Mutating an antibody Fv against ribosomal protein uL13

The target is large ribosomal subunit protein uL13 from the Parcubacteria group, possibly a single domain of it.

Target sequence: MEHTTIEATGKKIGRLASEIAILLMGKNRPDFARNAIPNIKVKVTNASKISVTSKKMDNEVYKNYSGYPGGLKERPMKKVVADKGMKEVLRIAIKGMLPKNKLRDRMMKNLIISE

Starting Fv, with heavy chain (HC) and light chain (LC) each numbered sequentially: VH: DVQLQESGPSLVKPSQTLSLTCSVTGDISTIEEWSWIRKFPGNRLEYMGYVDIDGNTLYNPSLKSRISITRDTSKNQYYLDLNSVTTEDTATYYCANDYFDYWGQGTLVTVSA VL: DIVLTQSPATLSVTPGNSVSLSCRASQSVSFRLHWYQQKSHESPRLLIKYISQRESGIPSRFRGRGRGTRFRLSINSVETEDFGMYFCQQTQTQLPTFGGGTKLEIK

This is the structural model for those sequences.
């Protein structure tokens, strides 16, 4: 089991999320296989100190559809931060960069985010 | 796709300011930092600094008193000013994006009396 | 500053043979180690990012490996188009740094 700690202070959220996704998939490893999950844990520290522009904080929106007429739900990034912290924003970003297949949720279980 | 192109003088006299422009075309919506890098005779690469989409800068400490990187977002242009140049500043100058997967073609600047 | 030391400085090879280029970091760069190729009169070209991930369009004969402070770029069955300079780069620190380069030339 390999453990990697990522310090988040001052990091741009998009670059940080893509780097963490690379680690979770094992794309940085010579033994990378598309249908395999590497034996790794990724811990992120100080997620509350991630750098996000005020434009993105105010304007980025997360959308959910409930399946009923008028059921589209929109949550701006600033609301997600207020409700669940920057760790949830980072989790959403990382999950969005992983392959949309059956392994994604299992890869996310190898991720621990601390604020 | 993104394309970068450096422009400016090819010859600068010692003690003057070297001023270069990086002109950018294409979809830059995902790019957050614009960098300047130079390559000396003898093939040594030196990272000079960046400006980000908020106007924040990072400069190589070896250049910090002489370097200024600025931007004009209405023109998609990014500028390098290097003050008080000497012959040791002779190099090919490149601009690049935050992931270094797009580079300009480079422009050779010679500092000579 | 993190110093990246590349060796050898020059590597002469006959096309068809395989080579391995070394990059050593003065302190850990974790997985944030990248490789660039620069041919004469061209801009640097990103080959491999994050140790081993080939950039789009890079032939599979280019392979990266390593961790921490010791990294290698392998070129299997060198082709004539491969000759030129190769640089490693770290982005672990806010200030990226480059290695001194390895010149790959025809024997």
């Amino acid at each position: 089991m390999e453990h990697t700690t990522i310090e988040a202070t001052g990091k741009k959220i998009g670059r940080l999320a893509s780097e963490i996704a690379i680690l979770l998939m094992g794309k940085n490893r010579p033994d990378f296989a598309r249908n395999a999950i590497p034996n790794i844990k990724v811990k992120v520290t100080n997620a509350s100190k991630i750098s996000v522009t005020s434009k993105k904080m105010d304007n980025e929106v997360y959308k959910n559809y409930s399946g009923y007429p008028g059921g589209l739900k929109e949550r701006p990034m600033k609301k997600v931060v207020a409700d669940k912290g920057m760790k949830e924003v980072l989790r959403i970003a990382i999950k969005g960069m992983l392959p949309k297949n059956k392994l994604r949720d299992r890869m996310m279980k190898n991720l621990i985010i601390s604020e | 796709d993104v394309q970068l192109q450096e422009s400016g003088p090819s010859l600068v006299k010692p003690s003057q300011t070297l001023s270069l422009t990086c002109s950018v075309t294409g979809d830059i919506s995902t790019i957050e930092e614009w960098s300047w890098i130079r390559k000396f005779p003898g093939n040594r690469l030196e990272y000079m600094g960046y400006v980000d989409i908020d106007g924040n800068t990072l400069y190589n400490p070896s250049l910090k008193s002489r370097i200024s990187i600025t931007r004009d977002t209405s023109k998609n242009q990014y500028y390098l000013d290097l003050n008080s140049v000497t012959t040791e500043d002779t190099a090919t100058y490149y601009c690049a994006n935050d992931y270094f997967d797009y580079w300009g073609q480079g422009t050779l600047v010679t500092v000579s009396a | 500053d993190i110093v990246l030391t590349q060796s050898p400085a020059t590597l002469s090879v006959t096309p068809g043979n395989s080579v391995s280029l070394s990059c050593r970091a003065s302190q850990s760069v974790s997985f944030r180690l990248h490789w660039y190729q620069q041919k004469s009169h061209e801009s640097p070209r990103l080959l491999i990012k994050y140790i081993s991930q080939r950039e789009s369009g890079i032939p599979s004969r280019f392979r990266g490996r390593g961790r921490g402070t010791r990294f290698r770029l392998s070129i299997n069955s060198v082709e004539t188009e491969d000759f030129g300079m190769y640089f490693c780069q770290q982005t672990q620190t806010q200030l990226p740094t480059f290695g001194g380069g390895t010149k790959l030339e025809i024997k």

Every structure and binding effect described here is a computed prediction, and none has been measured.

How does LC Y50H, in CDR-L2, compare with the starting design?

Result: Predicted binding is far weaker. LC Tyr50 hydrogen-bonds to target Glu19 and rests against both Glu19 and Ile22 on a target helix, whereas the mutant cannot be placed reliably on the target. Histidine is shorter and more polar, so it may cover this partly nonpolar surface poorly. The starting design remains the incumbent, the best so far.

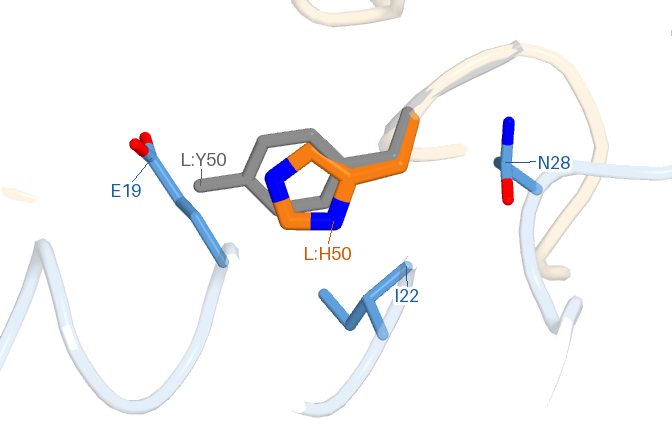
LC Y50H is laid onto the earlier pose near target Glu19, Ile22 and Asn28, with the old side chain gray, the new one orange and target residues blue. Each close-up shows one of several predicted models, with close polar atoms joined by dashes; only those that persist from model to model count as bonds in the text.

What happens when HC D54T, in CDR-H2, is combined with LC F31I, in CDR-L1?

Result: The mutant ranks far worse, and both mutations are dropped. In the incumbent, HC Asp54 lies against target Thr53, while the LC Phe31 ring covers target Glu19, Leu23 and Asn28. The pair removes a negative charge and a broad aromatic face from separate parts of the interface. With no dependable model of the new complex, the loss cannot be assigned to either one.

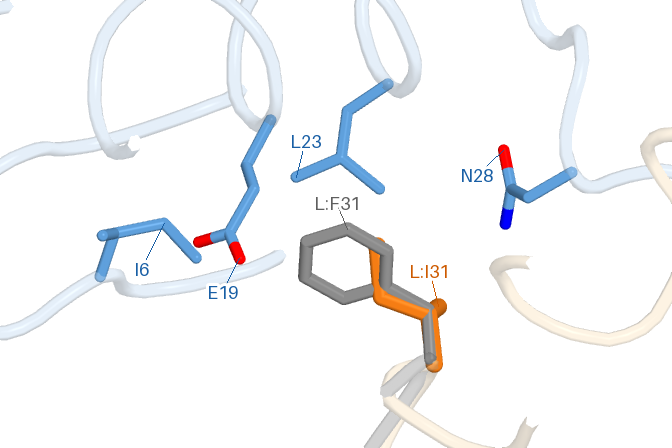
LC F31I is laid onto the earlier pose near target Ile6, Glu19, Leu23 and Asn28.

What is the effect of LC Q92I, in CDR-L3?

Result: Predicted affinity decreases sharply, so the glutamine stays. LC Gln92 only grazes target Lys11, yet the mutant's binding mode is uncertain. So marginal a contact does not explain the loss, though a branched nonpolar residue might disturb the loop.

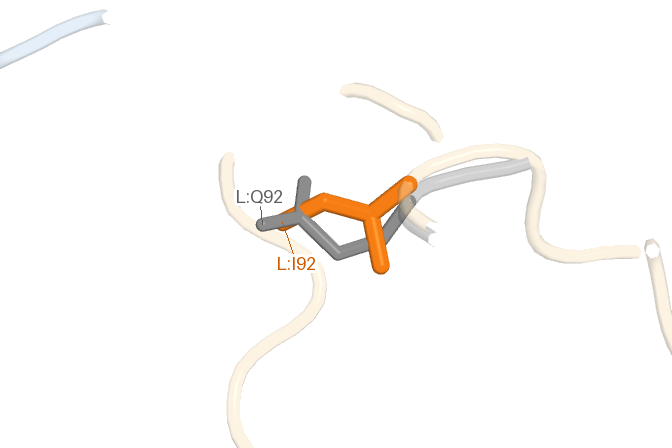
LC Q92I is laid onto the earlier pose, with no target residue close enough to draw.

How does LC I51L, in CDR-L2, fare?

Result: It ranks about level with the incumbent and is not kept. Isoleucine and leucine both just brush target Asn28, and neighboring LC Ser52 loses its hydrogen bond to the Asn28 backbone. Exchanging similar nonpolar side chains at this edge appears to matter little.

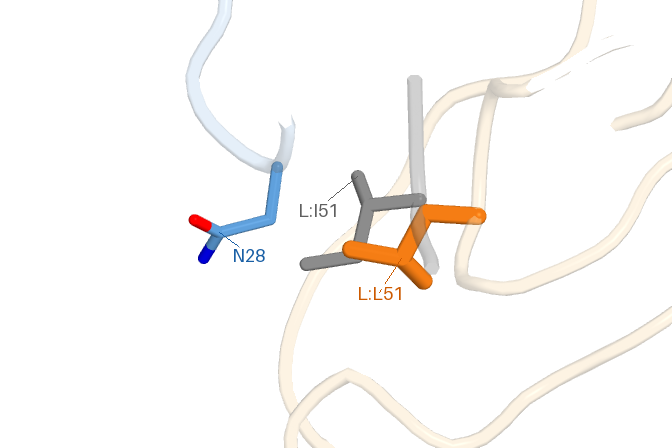
LC I51L is shown beside target Asn28.

What follows from HC E33Y, in CDR-H1?

Result: The mutant ranks far below the incumbent and is discarded. HC Glu33 forms a salt bridge with Arg15 on the target helix, and with tyrosine no trustworthy complex emerges. The likely cost is the loss of a negative charge facing a basic patch, perhaps compounded by the bulk of the ring.

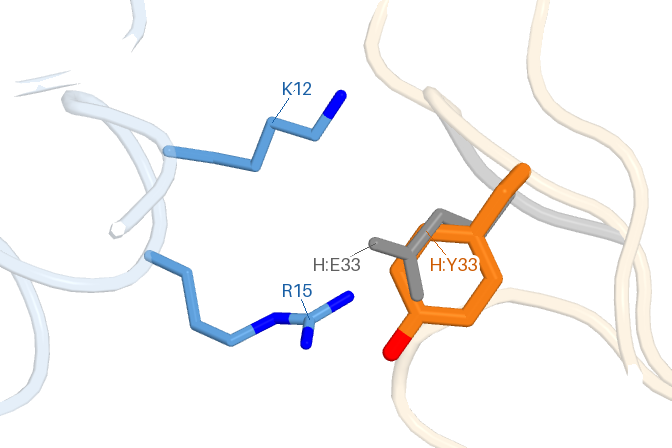
HC E33Y is laid onto the earlier pose near target Lys12 and Arg15.

What does HC D54S do on its own?

Result: Predicted binding is much weaker, and the aspartate is retained. Its contact with target Thr53 gives way to a complex that cannot be modelled with confidence. Serine and, in the earlier double mutant, threonine both replace a carboxylate with a neutral hydroxyl. This suggests that the charge or shape of aspartate suits this lysine-rich region, although the Thr53 contact alone does not account for so large an effect.

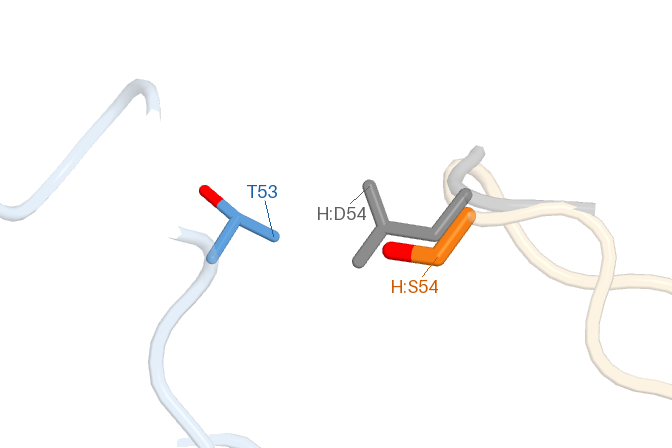
HC D54S is laid onto the earlier pose near target Thr53.

How does HC I53V, in CDR-H2, perform together with LC L95N, in CDR-L3?

Result: Predicted affinity increases, and this mutant becomes the incumbent. HC Val53 sits against target Thr53 as isoleucine did, with one carbon fewer. Neither leucine nor asparagine at LC 95 makes a lasting target contact. A neater fit or an indirect effect on CDR-L3 is possible, but the contacts do not reveal the cause, and the credit belongs to the pair.

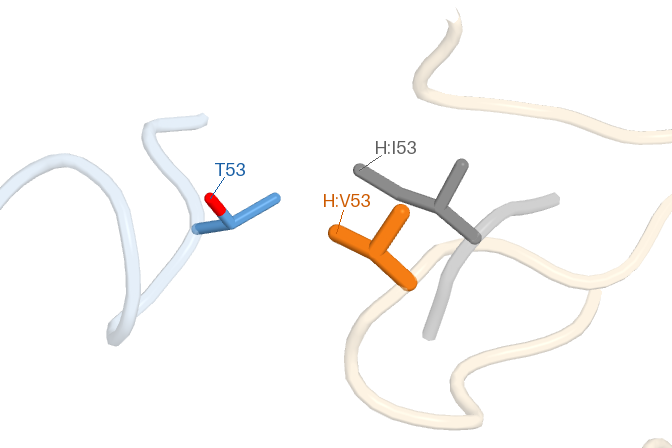
HC I53V is shown beside target Thr53.

What is the effect of HC N56D, in CDR-H2?

Result: It ranks far worse and is rejected. HC Asn56 has no consistent contact with the target, and the mutant's placement is unreliable, so contacts offer no explanation. A further carboxylate near HC Asp52 and Asp54 may strain the loop through repulsion. Adding acid is evidently no general recipe, even against a basic target.

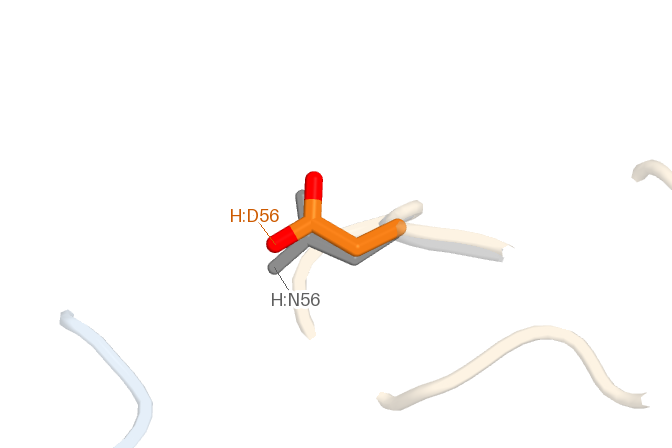
HC N56D is laid onto the earlier pose, with no target residue close enough to draw.

What happens with LC F31V and LC R32N together, both in CDR-L1?

Result: Predicted binding is about unchanged, and the incumbent stands. LC Val31 retains phenylalanine's contacts with target Glu19 and Leu23 and also meets Ile22 and Asn28. LC Asn32 replaces arginine's salt bridge to Glu19 with a hydrogen bond and removes a positive charge from beside target Lys11.

Elsewhere, the HC Ser29 backbone gains a hydrogen bond to target Lys55, HC Glu32 gains one to target Thr53, and HC Val53 reaches Lys55. Against this, LC Tyr50 loses its hold on Glu19, and HC Tyr99 loses its hydrogen bond to the target Arg15 backbone. The gains and losses seem to cancel.

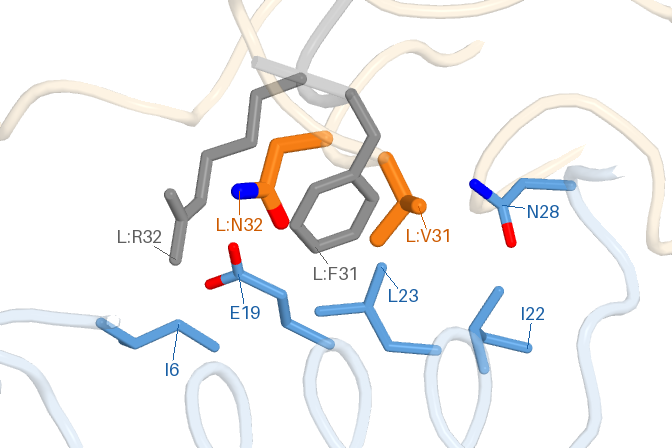
LC F31V and R32N are shown with target Ile6, Glu19, Ile22, Leu23 and Asn28.

How does LC R32Y compare with the incumbent?

Result: The two rank about equally, so arginine stays. LC Arg32 pairs with target Glu19 but also sits close to the like charge of target Lys11. Tyrosine hydrogen-bonds to both and lies against Glu19 and Ile6, a target strand residue. These contacts and the relief of repulsion plausibly make up for the lost salt bridge.

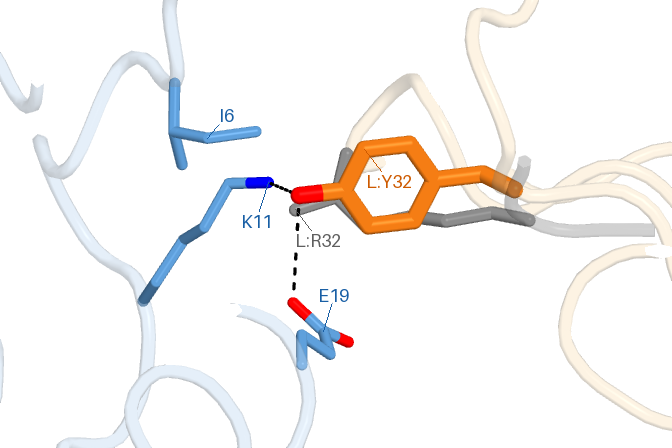
LC R32Y is shown with target Ile6, Lys11 and Glu19.

What does HC Y50W, in CDR-H2, do?

Result: Predicted binding is stronger, making this mutant the new incumbent. Tryptophan, like tyrosine, only skims target Lys12. The differences appear elsewhere: the backbones of HC Ile28 and Ser29 hydrogen-bond to target Lys55, and HC Glu32 hydrogen-bonds to target Thr53. The larger ring may therefore act indirectly, by adjusting how the heavy-chain loops sit.

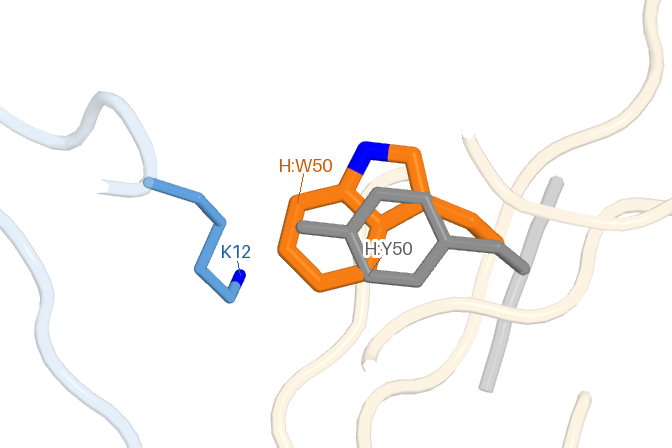
HC Y50W is shown beside target Lys12.

How does LC F31L fare by itself?

Result: Predicted affinity decreases greatly, and the mutation is not carried forward. LC Phe31 now spans target Glu19, Ile22, Leu23 and Asn28, but leucine yields no convincing bound structure. It may fit this surface less well than a flat ring does. Aromaticity cannot be a strict requirement, however, since valine is tolerated alongside LC R32N in an earlier background.

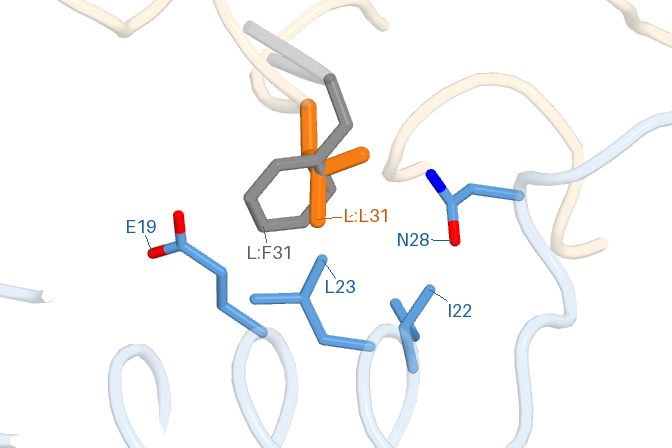
LC F31L is shown with target Glu19, Ile22, Leu23 and Asn28.

What follows from HC D52E, in CDR-H2?

Result: This mutant ranks far worse, leaving the incumbent in place. HC Asp52 nestles against Lys12, in a target loop, and forms a salt bridge with it. With glutamate the docking becomes uncertain. Because the charge is preserved, the probable cause is geometry: the extra methylene may push the carboxylate out of position or crowd the loop.

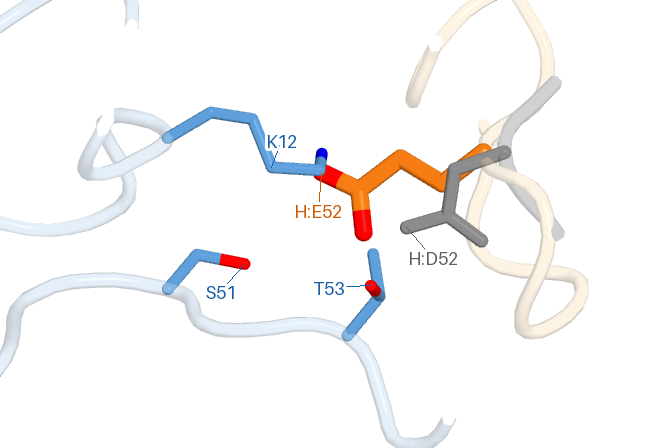
HC D52E is laid onto the earlier pose near target Lys12, Ser51 and Thr53.

What is the combined effect of LC Y50M and LC S52G, in CDR-L2?

Result: Predicted affinity is essentially unchanged, and neither mutation is adopted. LC Met50 gives up tyrosine's hydrogen bond to target Glu19 but still lies along Glu19 and Ile22 and extends to Leu23. LC Ser52 hydrogen-bonds to the target Lys27 backbone, whereas glycine makes a backbone-to-backbone bond with target Asn28.

HC Tyr99 gains a hydrogen bond to the target Gly14 backbone, and LC Phe31 shifts from Asn28 toward target Thr4 and Ile6. The bonds from HC Ile28 and Ser29 to target Lys55 disappear. Set beside the histidine mutant, this suggests that nonpolar coverage at LC 50 matters more than the hydrogen bond, though the glycine may be compensating.

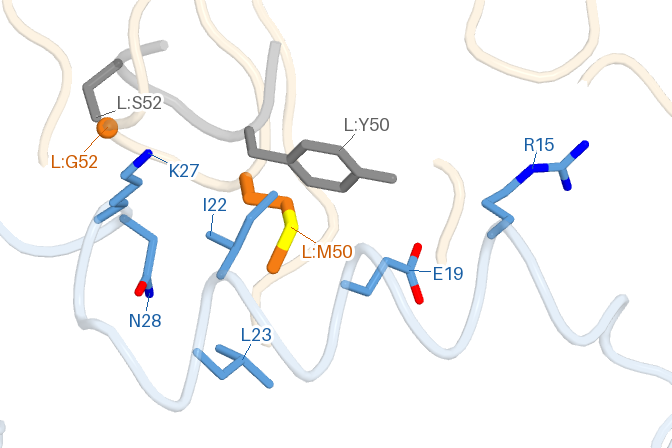
LC Y50M and S52G are shown with target Arg15, Glu19, Ile22, Leu23, Lys27 and Asn28.

How does HC E32V, in CDR-H1, compare?

Result: Predicted binding is far weaker, so the glutamate remains. HC Glu32 forms a salt bridge with target Lys56 and both touches and hydrogen-bonds to target Thr53. The mutant has no reliably predicted binding mode. Short, nonpolar valine can supply neither polar interaction, which probably explains the loss.

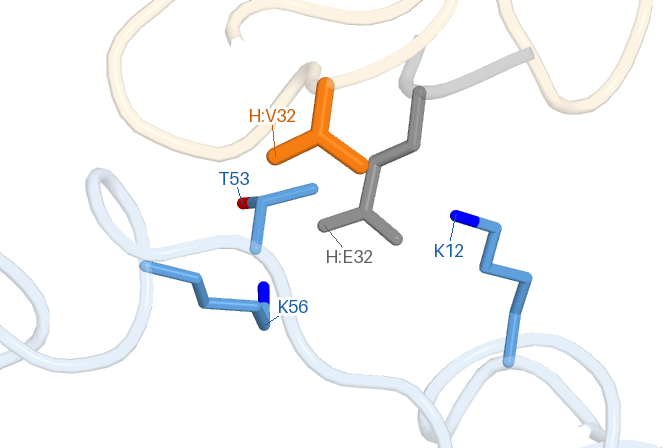
HC E32V is shown with target Lys12, Thr53 and Lys56.

What happens with LC Q53V, in CDR-L2?

Result: The mutant ranks better and takes over as the incumbent. LC Gln53 contacts target Ile22 and Lys27, while valine keeps only Lys27, and LC Phe31 gains contact with target Ile6. A compact nonpolar group may suit the hydrocarbon stretch of the lysine side chain. The hydrogen bonds that appeared with HC Y50W are lost, so they are not needed for a better rank, and the contacts explain this gain only in part.

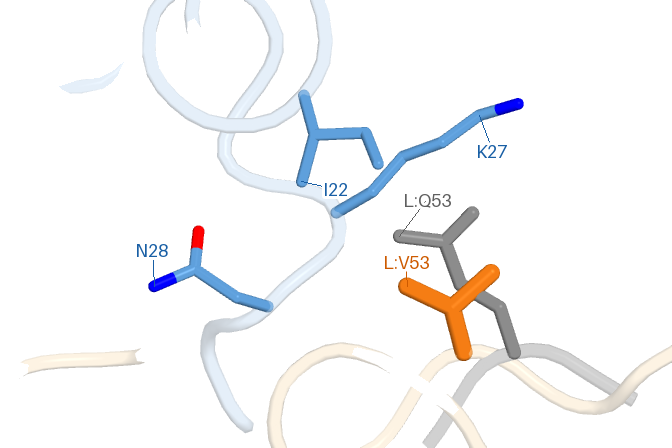
LC Q53V is shown with target Ile22, Lys27 and Asn28.

The best design overall carries HC Y50W, HC I53V, LC Q53V and LC L95N. It ranks far better than the start, and its interface is predicted with confidence.

Final sequence: VH: DVQLQESGPSLVKPSQTLSLTCSVTGDISTIEEWSWIRKFPGNRLEYMGWVDVDGNTLYNPSLKSRISITRDTSKNQYYLDLNSVTTEDTATYYCANDYFDYWGQGTLVTVSA VL: DIVLTQSPATLSVTPGNSVSLSCRASQSVSFRLHWYQQKSHESPRLLIKYISVRESGIPSRFRGRGRGTRFRLSINSVETEDFGMYFCQQTQTQNPTFGGGTKLEIK

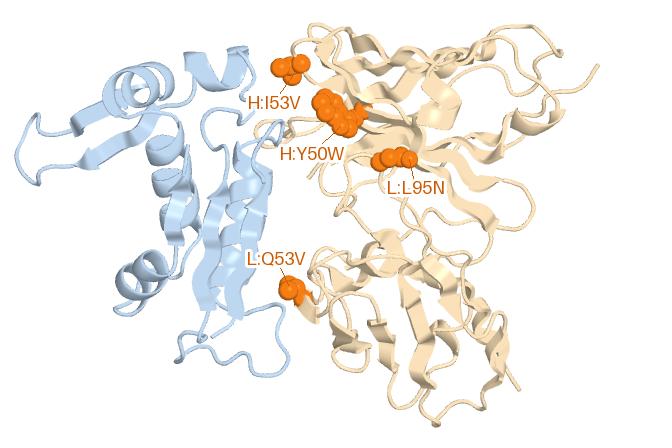
The whole final complex is shown with the target pale blue, the binder pale orange and the side chains that differ from the start as orange spheres.

On the heavy chain, the predictions favor precisely placed acids facing the target's basic residues: HC Glu32 for Lys56, HC Glu33 for Lys12 and Arg15, and the short HC Asp52 for Lys12. HC Asp54 lies against target Thr53 and Ser54 and hydrogen-bonds to the latter. In CDR-H3, the HC Asp98 backbone and HC Tyr99 engage target Arg15, though neither position is varied here.

On the light chain, they favor nonpolar coverage of the target helix at Glu19, Ile22 and Leu23, supplied by LC Phe31 and Tyr50. LC 32 can take arginine or a neutral hydrogen-bond donor for Glu19, and LC Ser52 and Val53 meet the target loop around Lys27. Tryptophan at HC 50 is also favored, as is HC Val53 paired with LC Asn95.

The predictions argue against neutralizing HC 32, 33 or 54, lengthening HC Asp52, and placing histidine at LC 50 or leucine at LC 31. They also disfavor aspartate at HC 56 and isoleucine at LC 92, where even a residue with little or no target contact is not free to change.